# Nanobody design against a Microcystis DUF4351 protein

The target is a DUF4351 domain-containing protein from Microcystis.

Target sequence: MMTLSPELQSSLESKIKQFEEERTMPLISNMELRGRKIGEEIGELRGIERGKEIGVLEKSRDAIKTVLTVRFGQISSEIEEIIGKMTNPTILEELLKLAATANSLAEFRQSLARIQ

Starting nanobody, with each chain numbered sequentially: QVQLQESGGGLVQAGGSLRLSCAASGSSISNYDTTWYRQAPGKQREWVATMYINGNIMYASSVEGRFTLSRDNAKNTVYLQMNSLKPEDTAVYYCNLLLDDDSYWGQGTQVTVSS

A model of the two together, with the target as the first chain:
Amino acid sequence: MMTLSPELQSSLESKIKQFEEERTMPLISNMELRGRKIGEEIGELRGIERGKEIGVLEKSRDAIKTVLTVRFGQISSEIEEIIGKMTNPTILEELLKLAATANSLAEFRQSLARIQ
Amino acid sequence: QVQLQESGGGLVQAGGSLRLSCAASGSSISNYDTTWYRQAPGKQREWVATMYINGNIMYASSVEGRFTLSRDNAKNTVYLQMNSLKPEDTAVYYCNLLLDDDSYWGQGTQVTVSS
Repeated sequence: MMTLSPELQSSLESKIKQFEEERTMPLISNMELRGRKIGEEIGELRGIERGKEIGVLEKSRDAIKTVLTVRFGQISSEIEEIIGKMTNPTILEELLKLAATANSLAEFRQSLARIQ
Repeated sequence: QVQLQESGGGLVQAGGSLRLSCAASGSSISNYDTTWYRQAPGKQREWVATMYINGNIMYASSVEGRFTLSRDNAKNTVYLQMNSLKPEDTAVYYCNLLLDDDSYWGQGTQVTVSS
């Protein structure tokens, strides 16, 4: 076993001391680590619920566009974008009913403009 | 017979501003919904903004907060104030008047935004 030089032994002792000082300074506790894991789990659950809400809105918007296209043909980018901005499922349900019952695309468009 | 003339287009640097005008003759512009569309080369016509007869104004998401519609009834003209322009705003801009099935279009005005 080789004998360490004084310089190498001093350097090793300094590194050991530095490591011990880093260990005695708590950067993260077990409670903080558990709190971070709980926060990540809550964020994942909120993300899943957010995805379901987005999916319902997209289906409603697609249904409205489909009914309008079947009944009246191609719809304008104005109508498509305004429907795409809608975030209230109750309003989208009313718009779907209107898409199915309106006498013309102009009637639907005028009702859409009033929702602001 | 209703006729429309767009004007105010041109070349502008990114971050700049332009004001487009849509001047109507043959009928009052206040009788119609007024819409701006734009079309870039090789793309479909894209909705920009509408001023409805009832006074409501709606904007496309891509321009909201940067573009503003206004109307001057004495000049029978609708304006599109375009601020904070981006190269993506480069297009021919068309004004449309719509009442029920009556639709009128101008010839368009070119807007070019350089980087």

All structures and binding outcomes here are computed, not measured.

## CDR2 and the target's C-terminal end

Step 1, N56I + M58R, lowers predicted affinity. Binder N56 hydrogen-bonds to the backbone of target A113, which the nonpolar I56 only grazes. R58 keeps methionine's packing against target I82 and trades the Q116 contact for hydrogen bonds to the L112 and I115 backbones. Binder D33 also stops packing against target R109. The new bonds apparently fail to cover the losses, and the starting design remains the incumbent.

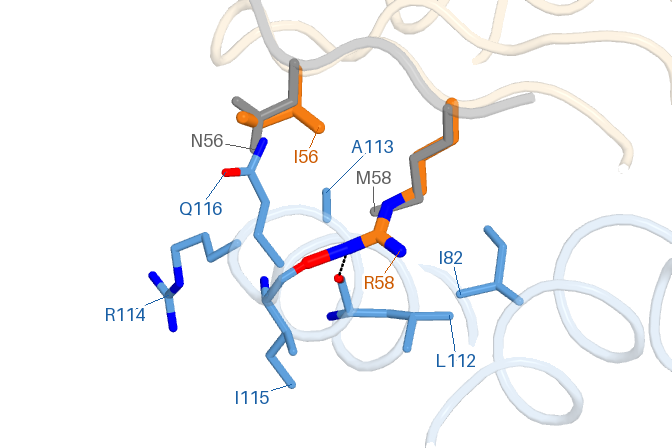
N56I + M58R near target I82, L112, A113 and I115, with old side chains gray, new ones orange and target residues blue. The close-ups each come from a single predicted structure, whose polar contacts are dashed; some don't hold up in repeat predictions, and the text doesn't count them.

## The loops around target R109 and E78

In step 2, D33L + D100T is predicted to bind more weakly. L33 lies against target R109 and Q110 but cannot replace aspartate's salt bridge to R109, while binder position 100 stays peripheral. Losing the charge pair probably outweighs the contacts gained nearby.

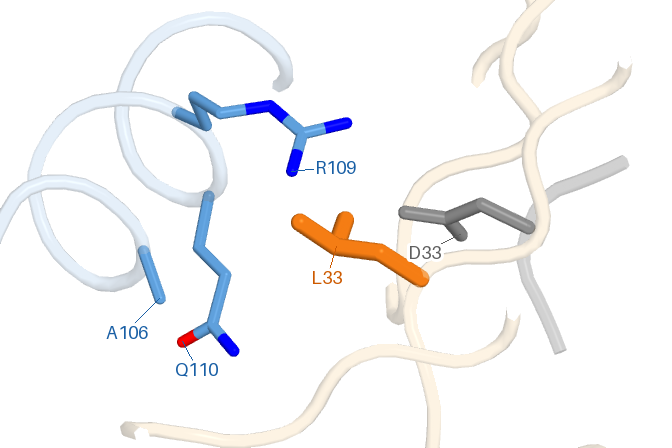
D33L beside target A106, R109 and Q110.

With Y52L + L98S in step 3, predicted affinity decreases sharply. In the incumbent, Y52 hydrogen-bonds to target E78 and rests on A113, and L98 leans on target R109. The variant cannot be placed reliably; its smaller side chains may leave both patches underfilled.

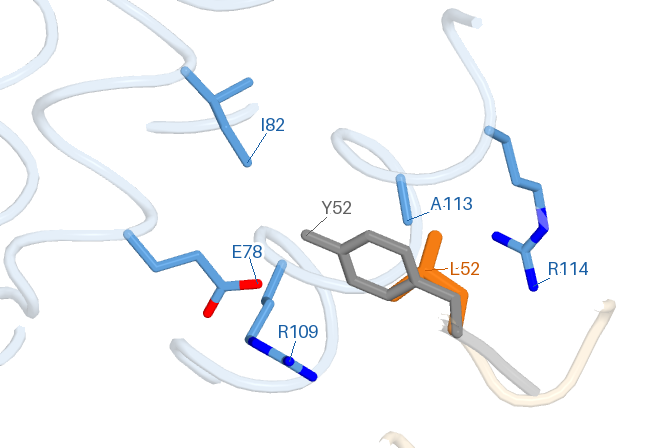
Y52L overlaid on the incumbent's pose, near target E78 and A113.

Step 4, Y52F + N54R, is predicted to bind far more weakly, with no dependable binding geometry. Phenylalanine lacks the hydroxyl that bonds to target E78, and R54 could bring a positive charge close to target R114. Either might be responsible.

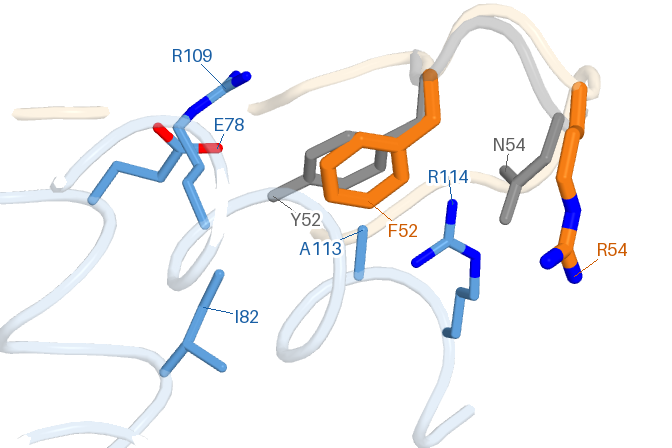
Y52F + N54R on the incumbent's pose, with target E78, A113 and R114.

N56S + D100W, step 5, brings a large decrease in predicted affinity. Serine may be too short to keep N56's bond to the target A113 backbone, and tryptophan adds bulk where D100 only skims target A106 and Q110. The modelled complex is too uncertain to check either idea.

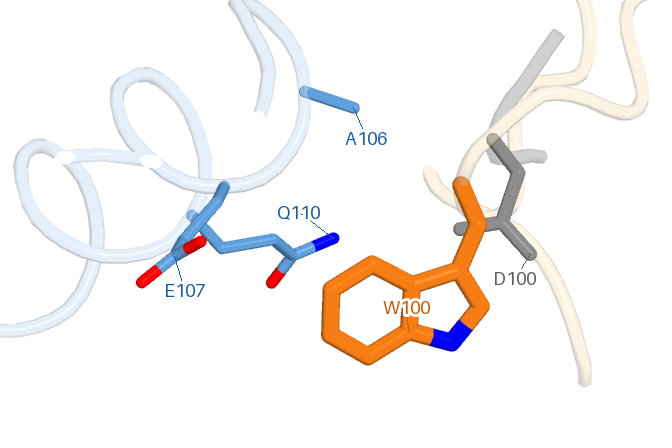
D100W near target A106, E107 and Q110.

Step 6 tries D33W + Y52R, and predicted affinity falls steeply. No trustworthy structure emerges, but the mutations remove the binder side chains that pair with target R109 and E78, a plausible cause.

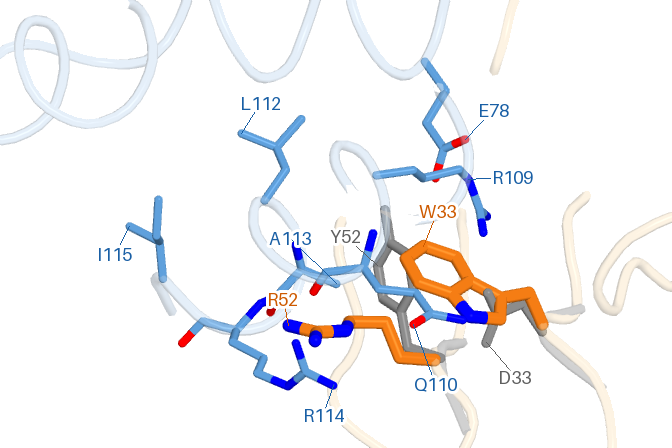
D33W + Y52R superimposed on the incumbent's pose, beside target E78 and R109.

T50K + Y52W in step 7 is predicted to bind much more weakly, and its placement is unresolved. Both original side chains hydrogen-bond to target E78. Lysine could complement that acid, but may be too long for threonine's space. The starting design is still the incumbent.

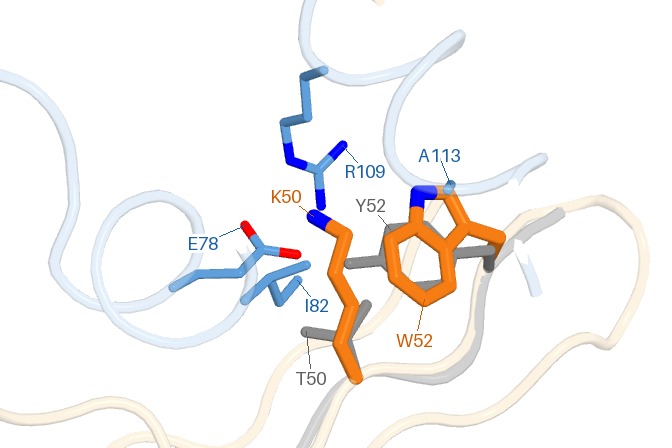
T50K + Y52W on the incumbent's pose, near target E78, I82 and A113.

## Side chains along the target's A106–R114 helix

With N54W + Y59F in step 8, predicted affinity increases. Where N54 hardly reaches target A113 and R114, the broad ring of W54 packs against both. F59 keeps the hydrogen bond to target K85, which uses the binder's backbone and needs no hydroxyl. Binder N56 loses its bond to target A113, and binder M58 its contact with target Q116. The added packing may more than compensate, though neither mutation is tested alone. Both carry forward.

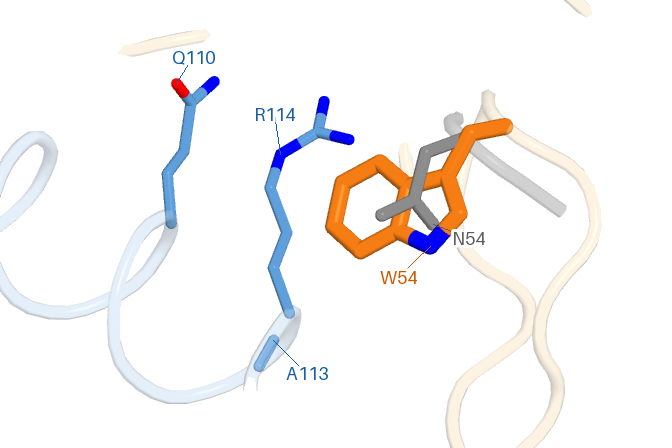
N54W beside target Q110, A113 and R114.

Step 9, L98I alone, is predicted to bind more tightly and becomes the incumbent. Both isomers pack against target R109, so the contacts do not explain the gain. Branching nearer the backbone may suit the arginine's aliphatic stem.

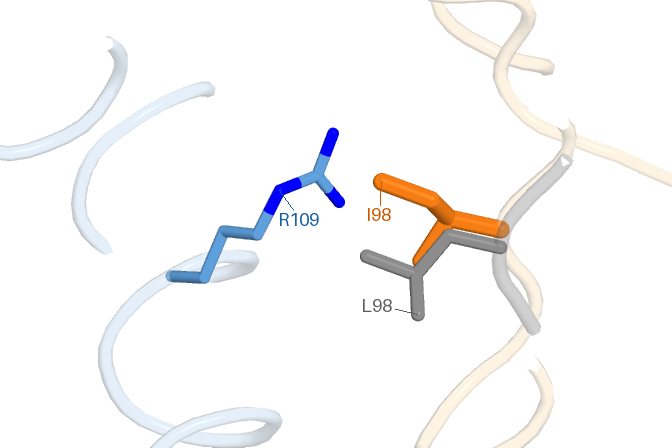
L98I next to target R109.

Y52W in step 10 leaves predicted affinity about the same. The larger ring gives up the hydrogen bond to target E78 and spreads over R109, L112 and A113. Binder N56 and M58 gain contacts with target A113, while binder W54 loses its packing there. These changes seem to cancel, and the incumbent stays.

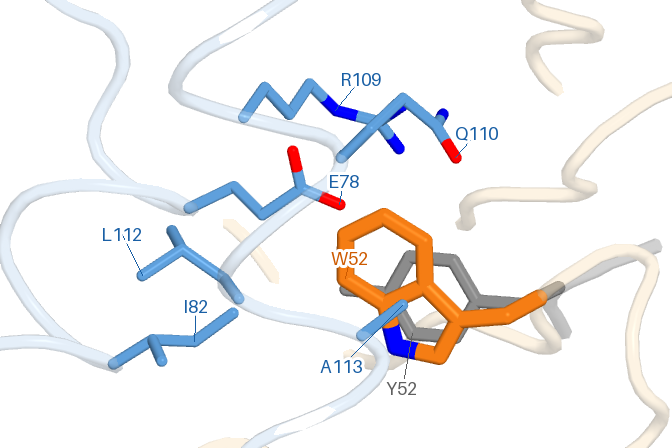
Y52W among target E78, R109, L112 and A113.

Step 11 makes Y52W + W54N, and predicted affinity increases. W52 again covers target R109, L112 and A113. Binder N54 and N56 both hydrogen-bond to the A113 backbone, and binder M58 picks up target I115. Only position 54 differs from step 10, so asparagine is favored there when 52 is tryptophan, perhaps because two bulky rings compete for the surface around A113. This variant is the new incumbent.

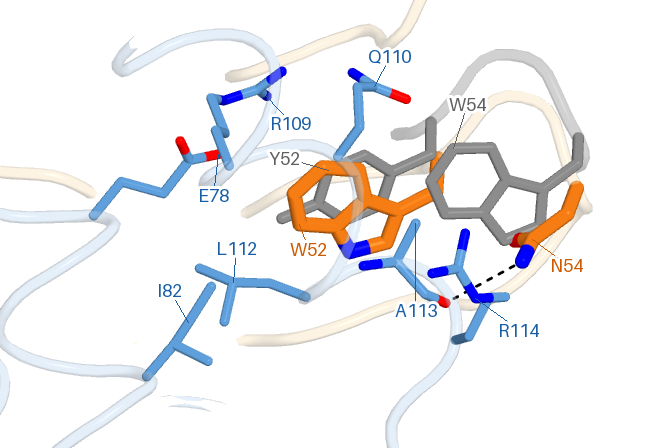
Y52W + W54N with target R109, L112, A113 and R114.

For W52L + D101A in step 12, predicted affinity decreases greatly, and no reliable arrangement is found. Binder D101 only brushes target A106, so the likelier cause is that leucine cannot span the patch W52 covers.

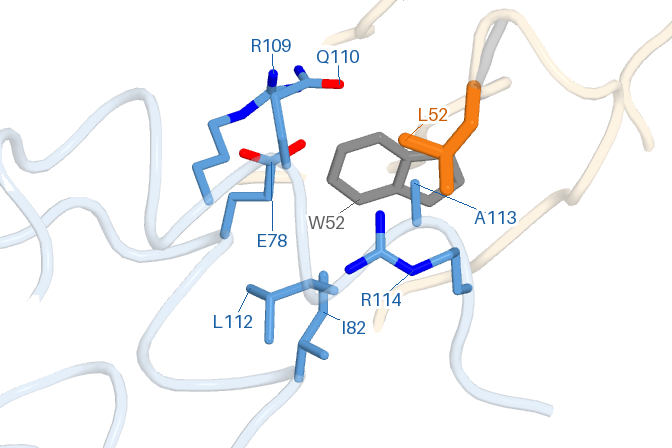
W52L laid onto the incumbent's pose, near target R109, L112 and A113.

Step 13, W52Y + M58L, is predicted to bind more weakly. Y52 keeps target A113 but loses R109 and L112, L58 keeps target I82 but loses I115, and both now touch Q116. Binder N54 and N56 lose their bonds to target A113, with N56 switching to the Q116 backbone. The incumbent's bond from D33 to target Q110 also disappears. Together the mutations seem to shift CDR2's contacts from the helix toward the target's tail.

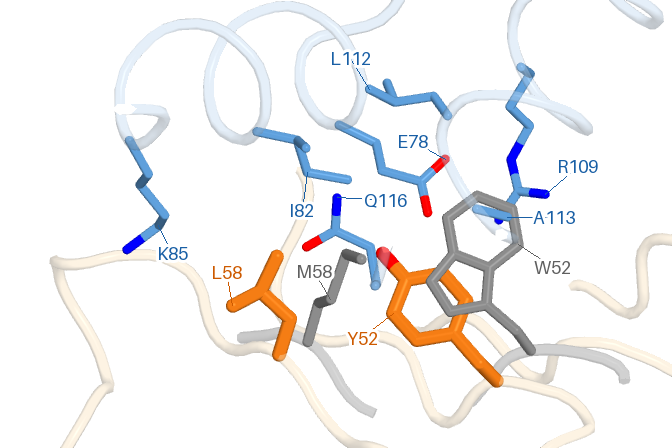
W52Y + M58L near target I82, R109, A113 and Q116.

## CDR1 and CDR3 beside target A106, R109 and Q110

Predicted affinity decreases with D33E + D100E in step 14. E33 retains the salt bridge to target R109 but not the hydrogen bond to Q110, while binder position 100 stays at the fringe of target A106. With charge unchanged, the shorter aspartate probably has the better reach for both partners.

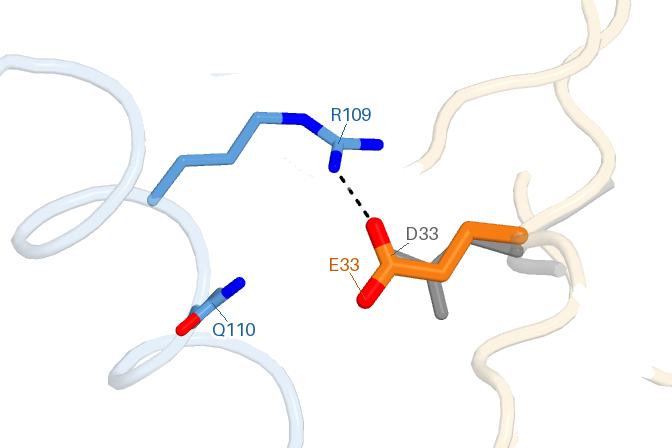
D33E beside target R109 and Q110.

D100S + D101S, step 15, makes essentially no difference to predicted affinity and is not kept. Both positions make only glancing contact with target A106, before and after, suggesting that their charges contribute little.

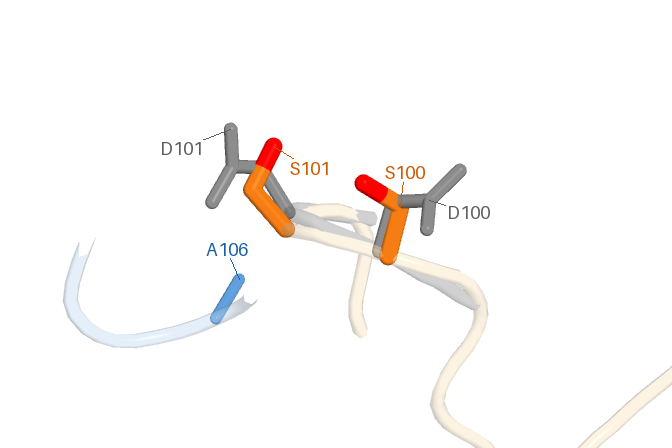
D100S + D101S near target A106.

In step 16, D33N + I98F is predicted to bind far more weakly. Neutral N33 keeps the bond to target Q110 but loses the salt bridge to R109. F98 still packs against that arginine, whereas binder W52 leaves it and picks up target I82. Binder W47 loses packing with target S77, and binder N56 its bond to target A113. New bonds from binder Y37 to target E78 and R109 apparently cannot compensate. Lost charge and added bulk may both matter.

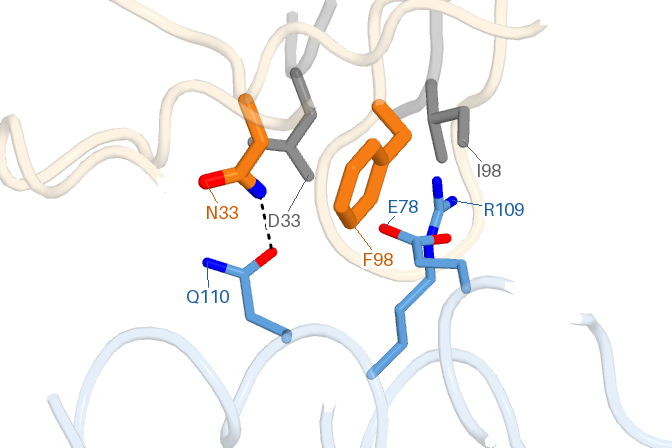
D33N + I98F with target E78, R109 and Q110.

Step 17, D33Q + I57M, sharply decreases predicted affinity and yields no credible docking. Binder I57 scarcely meets target Q116, so suspicion falls on the uncharged Q33, which cannot form a salt bridge with target R109.

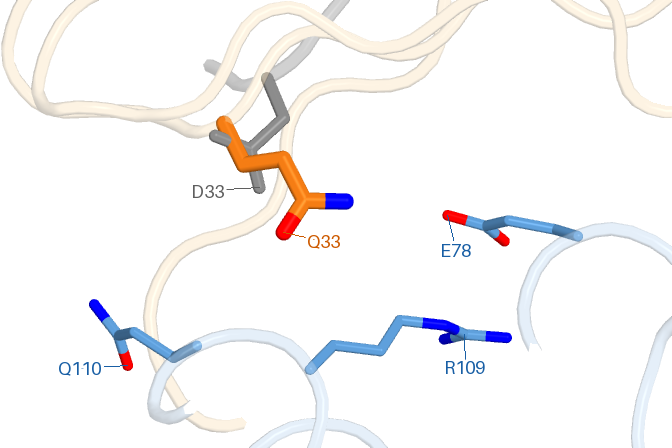
D33Q overlaid on the incumbent's pose, near target R109 and Q110.

## The whole interface

The best design is the incumbent from step 11. It carries Y52W + Y59F + L98I and is predicted to bind far more tightly than the start, with a confidently modelled interface.

Final sequence: QVQLQESGGGLVQAGGSLRLSCAASGSSISNYDTTWYRQAPGKQREWVATMWINGNIMFASSVEGRFTLSRDNAKNTVYLQMNSLKPEDTAVYYCNLILDDDSYWGQGTQVTVSS

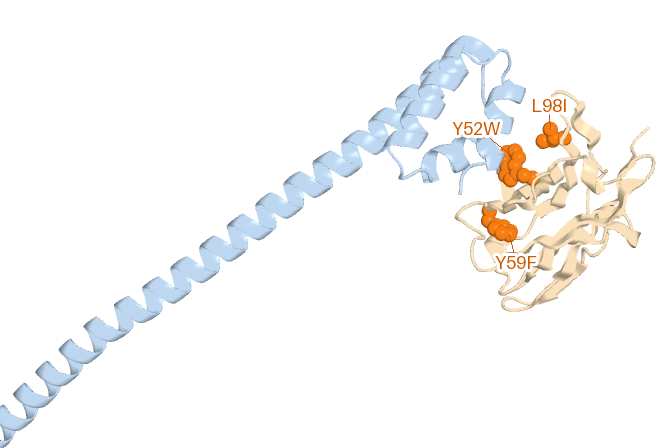
The final complex, with the target pale blue, the binder pale orange and the side chains of Y52W + Y59F + L98I as orange spheres.

Around target R109, the predictions favor a short acid at binder position 33, isoleucine at 98 and tryptophan at 52, whose ring also covers target L112 and A113. Beside that tryptophan, asparagines at 54 and 56 bond to the A113 backbone, and M58 supplies nonpolar packing against target I82 and I115.

Binder T50 bonds to target E78, and F59 reaches target K85 through its own backbone, with no separate benefit shown for phenylalanine. Framework W47, S61 and E64 engage the target's S77–K85 stretch, though alternatives there are untested. Binder positions 100 and 101 tolerate serine.

The predictions disfavor neutralizing or lengthening D33, leucine or arginine at 52, lysine at 50, replacing N56, and serine or phenylalanine at 98, although each of these warnings rests on paired mutations. With W52 in place, they favor a small polar residue at 54 over a second large ring.